Minibinder variants against a Frankiaceae TIR protein

The target is a TIR protein from Frankiaceae.

Target sequence: MSGPAQGRPRWDFFVSYTQADRQWAEWVAWSLEDDGHRVLIQAWDFVPGSNWLASMQDGVRGAERTVAVLSDAYLTSVYGAAEWQAAWAGDPAGATRTLLVARVADCDRPGLLGQVVSFDLFGMPEADARAQLLRAARLAVSGGRAKPTAPPPFPSSGP

Starting binder sequence: SDEDLTEEELRTIYPEAMIVAKLAAGYGKEYGYSIEEQYEQLKELYPLPVARRMKKIIEERAQ

The two are predicted to dock like this:
Amino acid sequence: MSGPAQGRPRWDFFVSYTQADRQWAEWVAWSLEDDGHRVLIQAWDFVPGSNWLASMQDGVRGAERTVAVLSDAYLTSVYGAAEWQAAWAGDPAGATRTLLVARVADCDRPGLLGQVVSFDLFGMPEADARAQLLRAARLAVSGGRAKPTAPPPFPSSGP
Amino acid sequence: SDEDLTEEELRTIYPEAMIVAKLAAGYGKEYGYSIEEQYEQLKELYPLPVARRMKKIIEERAQ
Repeated sequence: MSGPAQGRPRWDFFVSYTQADRQWAEWVAWSLEDDGHRVLIQAWDFVPGSNWLASMQDGVRGAERTVAVLSDAYLTSVYGAAEWQAAWAGDPAGATRTLLVARVADCDRPGLLGQVVSFDLFGMPEADARAQLLRAARLAVSGGRAKPTAPPPFPSSGP
Repeated sequence: SDEDLTEEELRTIYPEAMIVAKLAAGYGKEYGYSIEEQYEQLKELYPLPVARRMKKIIEERAQ
């Protein structure tokens, strides 16, 4: 056994997406890696003809979290709303921390509003989308504690 | 039966296999891997009852 001390958490995030959203998925993975996270993504890490199912298993099993790149295409091709809720229910003890949902289009998602952490990346400048993504990722990694890295300003007056 | 898990049993006992099967269906369809090719690899990665249920999930989603 390779042991949890070295190989077990090889990935902080596995990025799950359908091909229609590949550009968004690559941008998400790039932004997460640039911020220092270890990321597994099909587009960069799965080689056609390789043992890609083993790589996928390793990502799901070995990644601390999955980021689902969500659109109507993703919901239609990979998950239905009921199947989404079923997959979510399969990890009730840590479900709010094992699946993050990055919406990349204004998709209709009745099941999306369950207990899954979700945030939008569309409809805003890139810098704001990056801030949204990295805030969600850092909160997930830190265990949900949104403590800032520097002392907050003394609350005397705002802008 | 003991040989085949229900989808509910898979979700409860092997939740990561459930996720892998759903993602594999999309990836395999996208890149043209047959269900047979996927199943041969699944049998190497999972116990047979789990791999069989995963195959059924992949078949259902490939439609």

Every structure and binding outcome here comes from a structure prediction model, and none is measured experimentally.

Candidate 1. Tyr46Ser is disfavored relative to the starting design, which serves as the parent until a better candidate replaces it. In the parent, Tyr46 sits in a binder loop, lying against target Gln57 and hydrogen bonding to it. The serine variant cannot be placed on the target with confidence. Serine keeps a hydroxyl, but probably lacks both the reach for that bond and the packing surface of the ring.

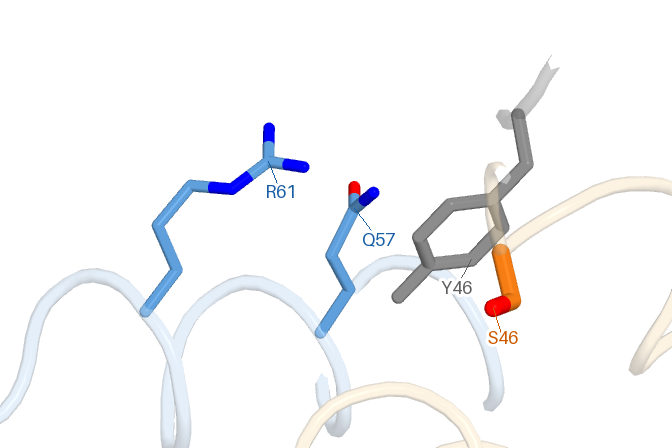
Tyr46Ser, laid onto the parent's pose, with the old side chain in gray, the new one in orange and target Gln57 and Arg61 in blue. These views use one predicted model apiece and draw its polar contacts as dashes; the description keeps to bonds found in a majority of the models.

Candidate 2. With Val20Tyr, the calculation turns strongly against the design. Val20, on binder helix 2, nestles against target Met56, Gln57 and Val60, whereas the tyrosine variant has no reliable binding arrangement. A likely reason is that the helix approaches the target closely here, leaving room for a small branched side chain but not for a phenol ring.

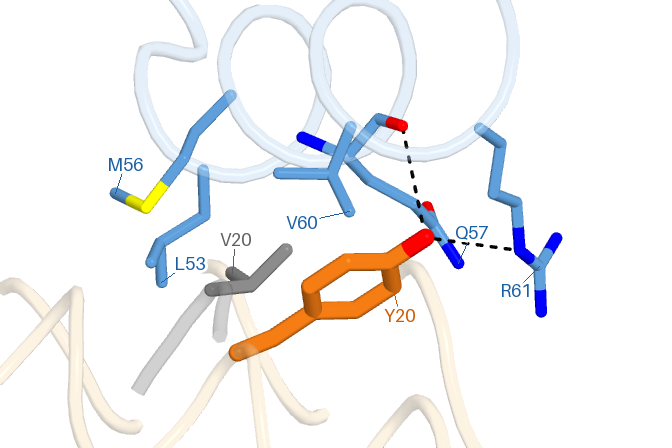
Val20Tyr beside target Leu53, Met56, Gln57, Val60 and Arg61.

Candidate 3. Tyr33Glu makes little difference, and the parent stays. In a binder loop, Tyr33 rests on target Trp52 and hydrogen bonds to the backbone of target Gly49. Glutamate loses that bond, but still lies against Trp52 and forms a hydrogen bond with it. Elsewhere, binder Lys22 gains a salt bridge to target Glu83. The gains and the loss appear to cancel.

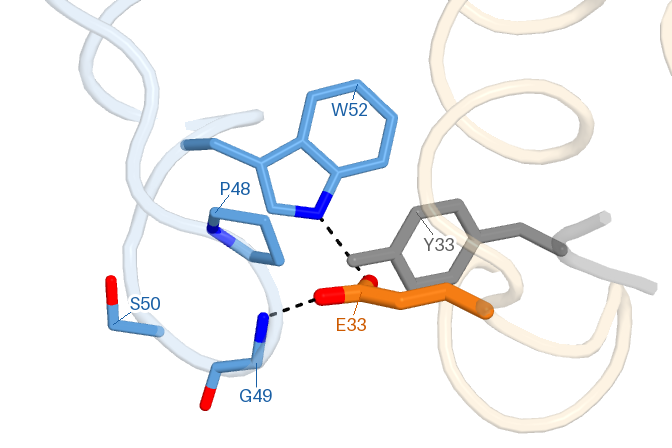
Tyr33Glu with target Pro48, Gly49, Ser50 and Trp52.

Candidate 4. The calculation disfavors Pro15Phe + Tyr33Leu. Pro15, in binder helix 2, has no persistent target contact in the parent, while Tyr33 engages target Gly49 and Trp52. The variant's placement is uncertain, so its contacts cannot be read. A leucine side chain cannot hydrogen bond, and replacing proline may alter the helix, but the two effects are not separated here.

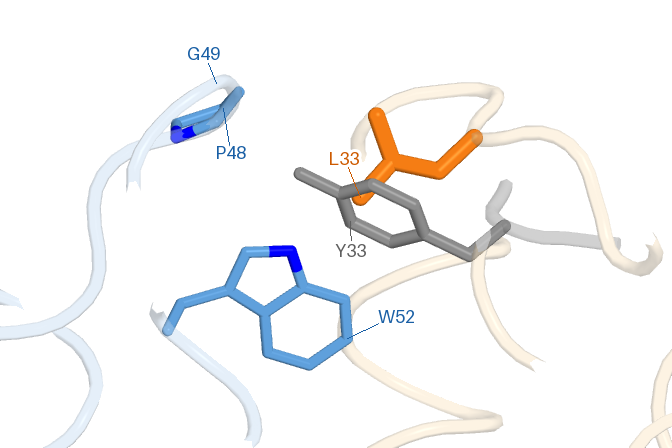
The Tyr33Leu mutation near target Pro48, Gly49 and Trp52.

Candidate 5. Leu23Lys is less favored than the parent. From binder helix 2, Leu23 reaches a largely nonpolar patch formed by target Phe14, Met56 and Tyr79. With lysine, the model settles on no convincing complex. Burying a charged amine among these side chains would cost it its surrounding water, which plausibly explains the result.

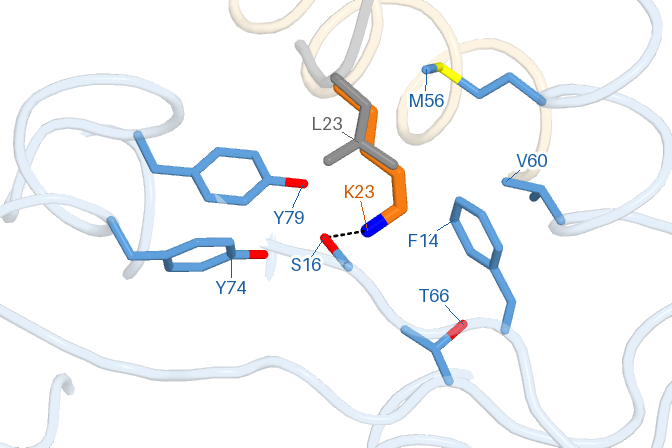
Leu23Lys among target residues including Phe14, Met56, Val60 and Tyr79.

Candidate 6. Leu42Tyr comes out disfavored. Leu42, on binder helix 3, makes a hydrophobic contact with target Leu53, and the tyrosine variant yields no trustworthy pose for comparison. The longer, flat ring with its polar tip may fit poorly where the two leucines meet.

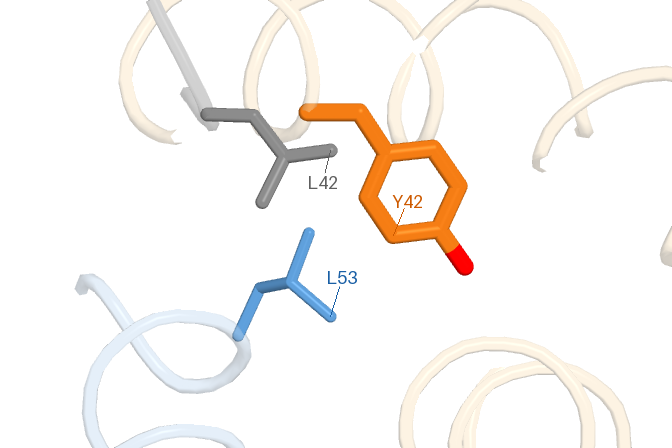
Leu42Tyr next to target Leu53.

Candidate 7. Tyr31Met is favored by the calculation and becomes the parent. Tyr31, on binder helix 2, only grazes target Gln19 and Arg22, and methionine makes no lasting target contact in this model. The contacts therefore do not explain the gain. One possibility is that a flexible side chain is easier to accommodate at the rim of the interface than a rigid ring.

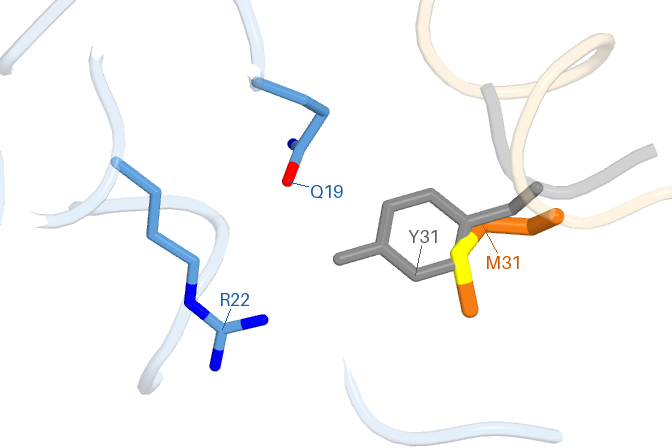
Tyr31Met with target Gln19 and Arg22.

Candidate 8. Tyr33Trp, made on the Met31 parent, is strongly disfavored. Tryptophan keeps the binder loop in contact with target Trp52 and also touches target Pro48, but the hydrogen bond to the target Gly49 backbone disappears. Glutamate gives up the same bond without penalty in candidate 3, so that loss alone is an incomplete explanation. The bulk of the indole, with no replacement hydrogen bond, may be the difference.

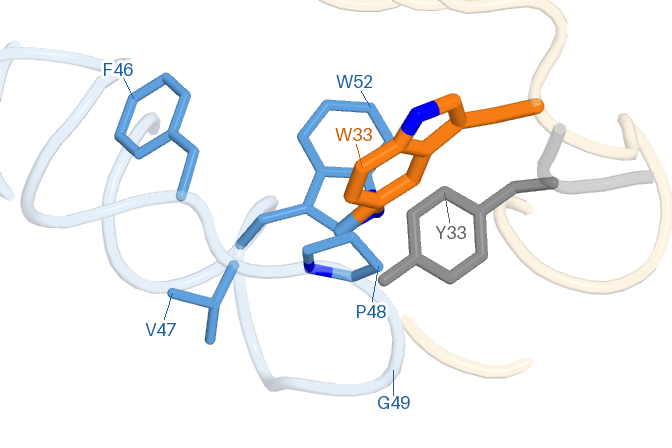
Tyr33Trp alongside target Phe46, Val47, Pro48, Gly49 and Trp52.

Candidate 9. For Leu45Glu + Tyr46Arg, the calculation favors the parent. Leu45, on binder helix 3, covers target Leu53 and Ala54, whereas glutamate merely brushes target Asn51, Ala54 and Gln57. Arg46 retains the hydrogen bond to target Gln57 without the tyrosine's packing. New hydrogen bonds join binder Gln41 to the target Ser50 backbone and binder Glu44 to target Asn51. These seem not to repay the lost packing, though neither mutation can be blamed alone.

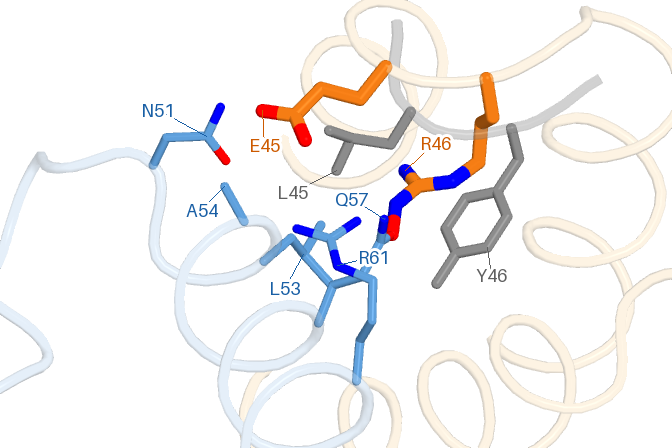
Leu45Glu + Tyr46Arg with target Asn51, Leu53, Ala54, Gln57 and Arg61.

Candidate 10. Tyr33Met + Arg61Lys is disfavored. Met33 stays against target Trp52 but drops the bond to target Gly49. On binder helix 4, Arg61 hydrogen bonds to the target Val78 backbone and forms a salt bridge with target Glu83, while lysine bonds only to the target Ser77 backbone. Binder Glu30 gains a hydrogen bond to target Gln19, and binder Leu23 loses touch with target Tyr79. Arginine's broad guanidinium group may span backbone and carboxylate better than an amine does, but either mutation could be responsible.

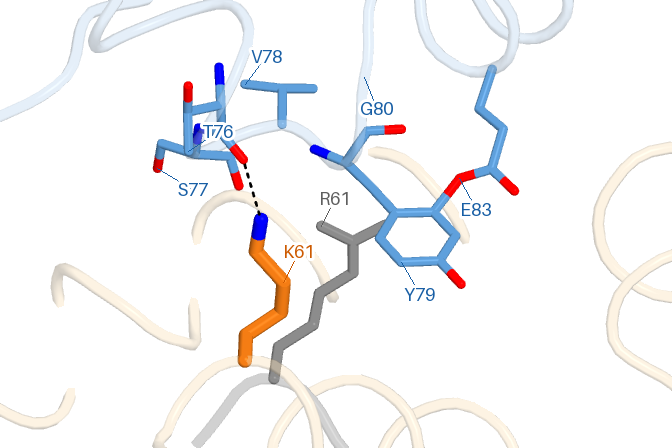
The Arg61Lys mutation near target Ser77, Val78, Tyr79 and Glu83.

Candidate 11. Glu16Gln + Gln41Ser is about level with the parent and is not carried forward. On binder helix 2, Gln16 still lies against target Val60 and Arg61, but loses glutamate's salt bridge to that arginine. On helix 3, Ser41 preserves the contact with target Leu53. Binder Arg11 picks up target Ala82 and Glu83, and binder Pro15 also meets Glu83, while binder Leu23 leaves target Tyr79 and binder Arg61 loses its salt bridge to Glu83. The charge at binder position 16 appears dispensable, at least amid these shifts.

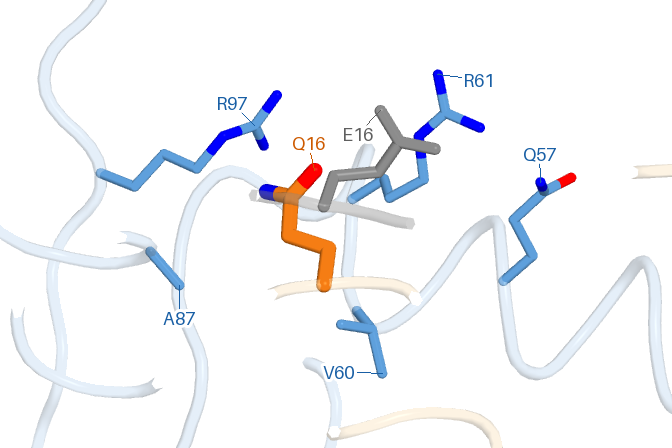
The Glu16Gln mutation with target Gln57, Val60, Arg61, Ala87 and Arg97.

Candidate 12. The calculation heavily disfavors Leu45Trp. The parent's leucine fits against target Leu53 and Ala54, but with tryptophan the binder finds no dependable position. Both side chains are hydrophobic, which suggests that size and shape also matter at this point on helix 3.

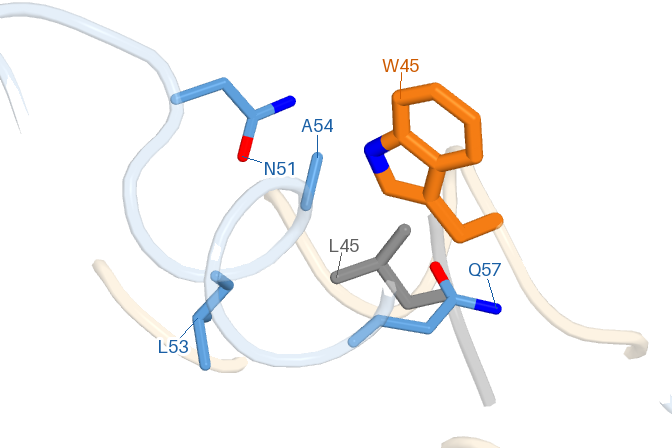
Leu45Trp beside target Asn51, Leu53, Ala54 and Gln57.

Candidate 13. Ile19Met is neither favored nor disfavored, so isoleucine stays. Ile19, on binder helix 2, touches target Val60, Ala87 and Trp88. Methionine retains only Val60, and binder Gln38 loses its contact with target Leu53. The thinner packing carries no evident cost, perhaps because a nonpolar side chain against Val60 is enough here.

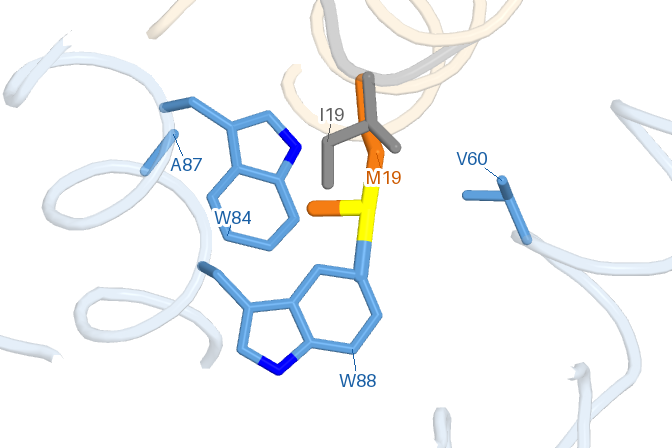
Ile19Met among target Val60, Trp84, Ala87 and Trp88.

Candidate 14. The calculation favors Met18Tyr, which joins Met31 in the new parent. Met18, on binder helix 2, makes no consistent contact with the target, whereas tyrosine lies against target Ala87. Binder Glu16 meanwhile loses its contact with target Val60. The ring probably helps by covering a small nonpolar surface that methionine leaves unused.

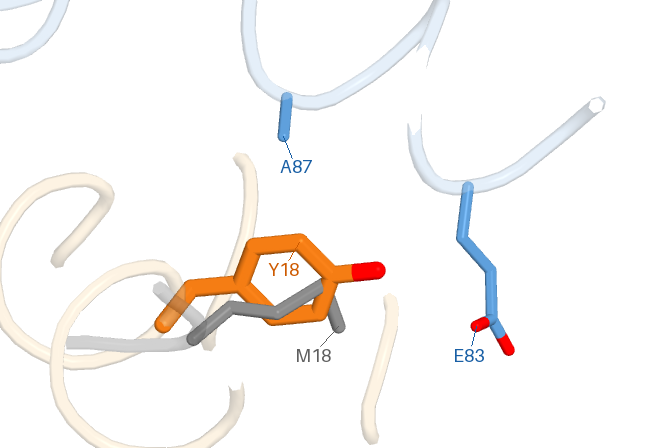
Met18Tyr with target Glu83 and Ala87.

Candidate 15. Glu16Asn + Lys22Trp is strongly favored, and both helix 2 mutations pass into the parent. Asn16 trades glutamate's packing and salt bridge with target Arg61 for contact with target Val60 and a hydrogen bond to target Arg97. Where Lys22 touches target Tyr79 and pairs with Glu83, tryptophan spreads over target Val78, Ala81, Glu83 and Trp84. Binder Tyr18, Val20 and Leu23 gain contacts with target Glu83, Met56 and Trp84, respectively. Binder Arg61 loses its salt bridge to target Glu83, but binder Glu7 no longer sits close to that like charge. Broader packing and reduced repulsion plausibly outweigh the lost ion pairs, although the credit cannot be divided between the mutations.

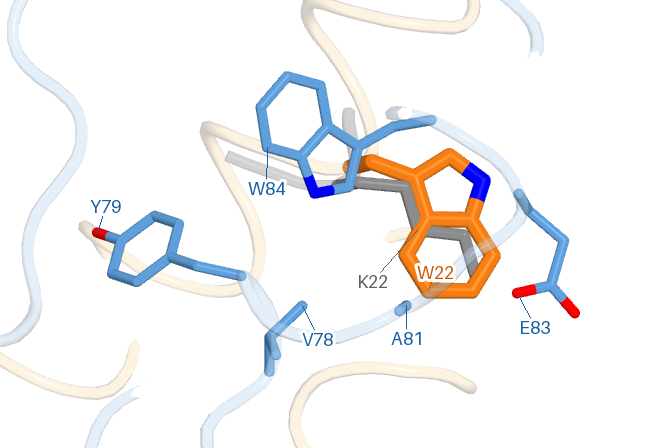
The Lys22Trp mutation with target Val78, Tyr79, Ala81, Glu83 and Trp84.

Candidate 16. Tyr33Glu + Gln38Phe is far less favored than the parent. Both the loop residue Tyr33 and Gln38, on binder helix 3, lean on target Trp52, and replacing them leaves the complex poorly defined. Tyr33Glu alone is neutral in candidate 3, which hints that phenylalanine crowds Trp52 or that changing both neighbors is too disruptive. The parent has changed since that comparison, however, so the cause remains open.

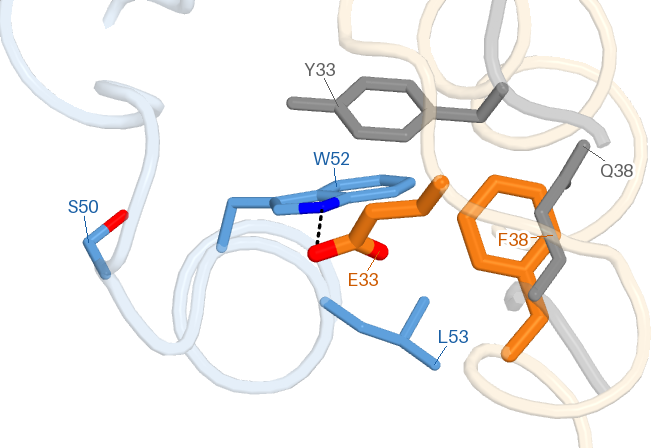
Tyr33Glu + Gln38Phe near target Ser50, Trp52 and Leu53.

The best design overall is candidate 15, which carries Glu16Asn + Met18Tyr + Lys22Trp + Tyr31Met. The calculation strongly favors it over the start, and its interface is predicted with confidence.

Final binder sequence: SDEDLTEEELRTIYPNAYIVAWLAAGYGKEMGYSIEEQYEQLKELYPLPVARRMKKIIEERAQ

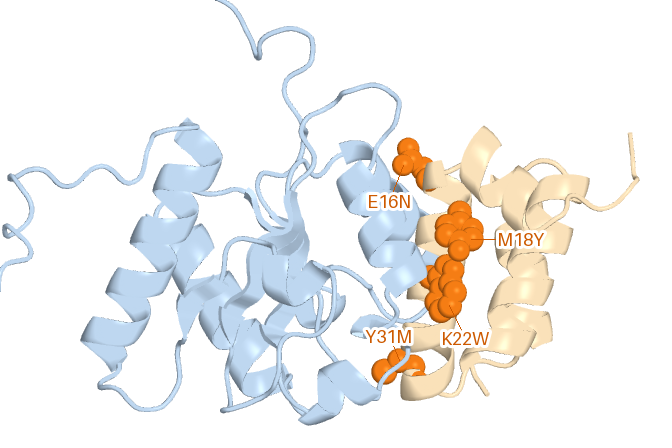
The whole final complex, with the target in pale blue, the binder in pale orange and the side chains that differ from the start as orange spheres.

Against this target, the predictions favor a binder whose helix 2 presents a broad nonpolar face. Compact Val20 suits target Met56, Gln57 and Val60, and uncharged Leu23 suits target Phe14, Met56, Tyr79 and Trp84. Binder position 19 accepts isoleucine or methionine. Aromatic rings extend this face, with Tyr18 over target Glu83 and Ala87, and Trp22 over target Val78, Ala81, Glu83 and Trp84. The evidence for Trp22 comes jointly with Asn16, a short polar residue that bonds to target Arg97. At the rim, methionine is preferred to tyrosine at binder position 31, and it touches target Gln19 in the final model. That model also places binder Tyr27 against target Gln42, Phe46, Trp52 and Met56, and has binder Glu30 hydrogen bonding to target Thr18, Tyr79 and the Gln19 backbone, though neither position is varied.

Beyond helix 2, the predictions favor keeping binder Leu42 and Leu45 against target Leu53, Tyr46 against target Gln57, and Gln38 against target Trp52. Binder position 33 does best with a side chain that both touches Trp52 and makes a hydrogen bond nearby, as tyrosine and glutamate do in the starting background, although only the packing persists in the final model. The changes to avoid are large rings at binder positions 20, 42 and 45, tryptophan at 33, lysine at 23 and serine at 46. Added bulk is favored where it appears to cover free target surface, and disfavored where a smaller side chain already seems to fit closely.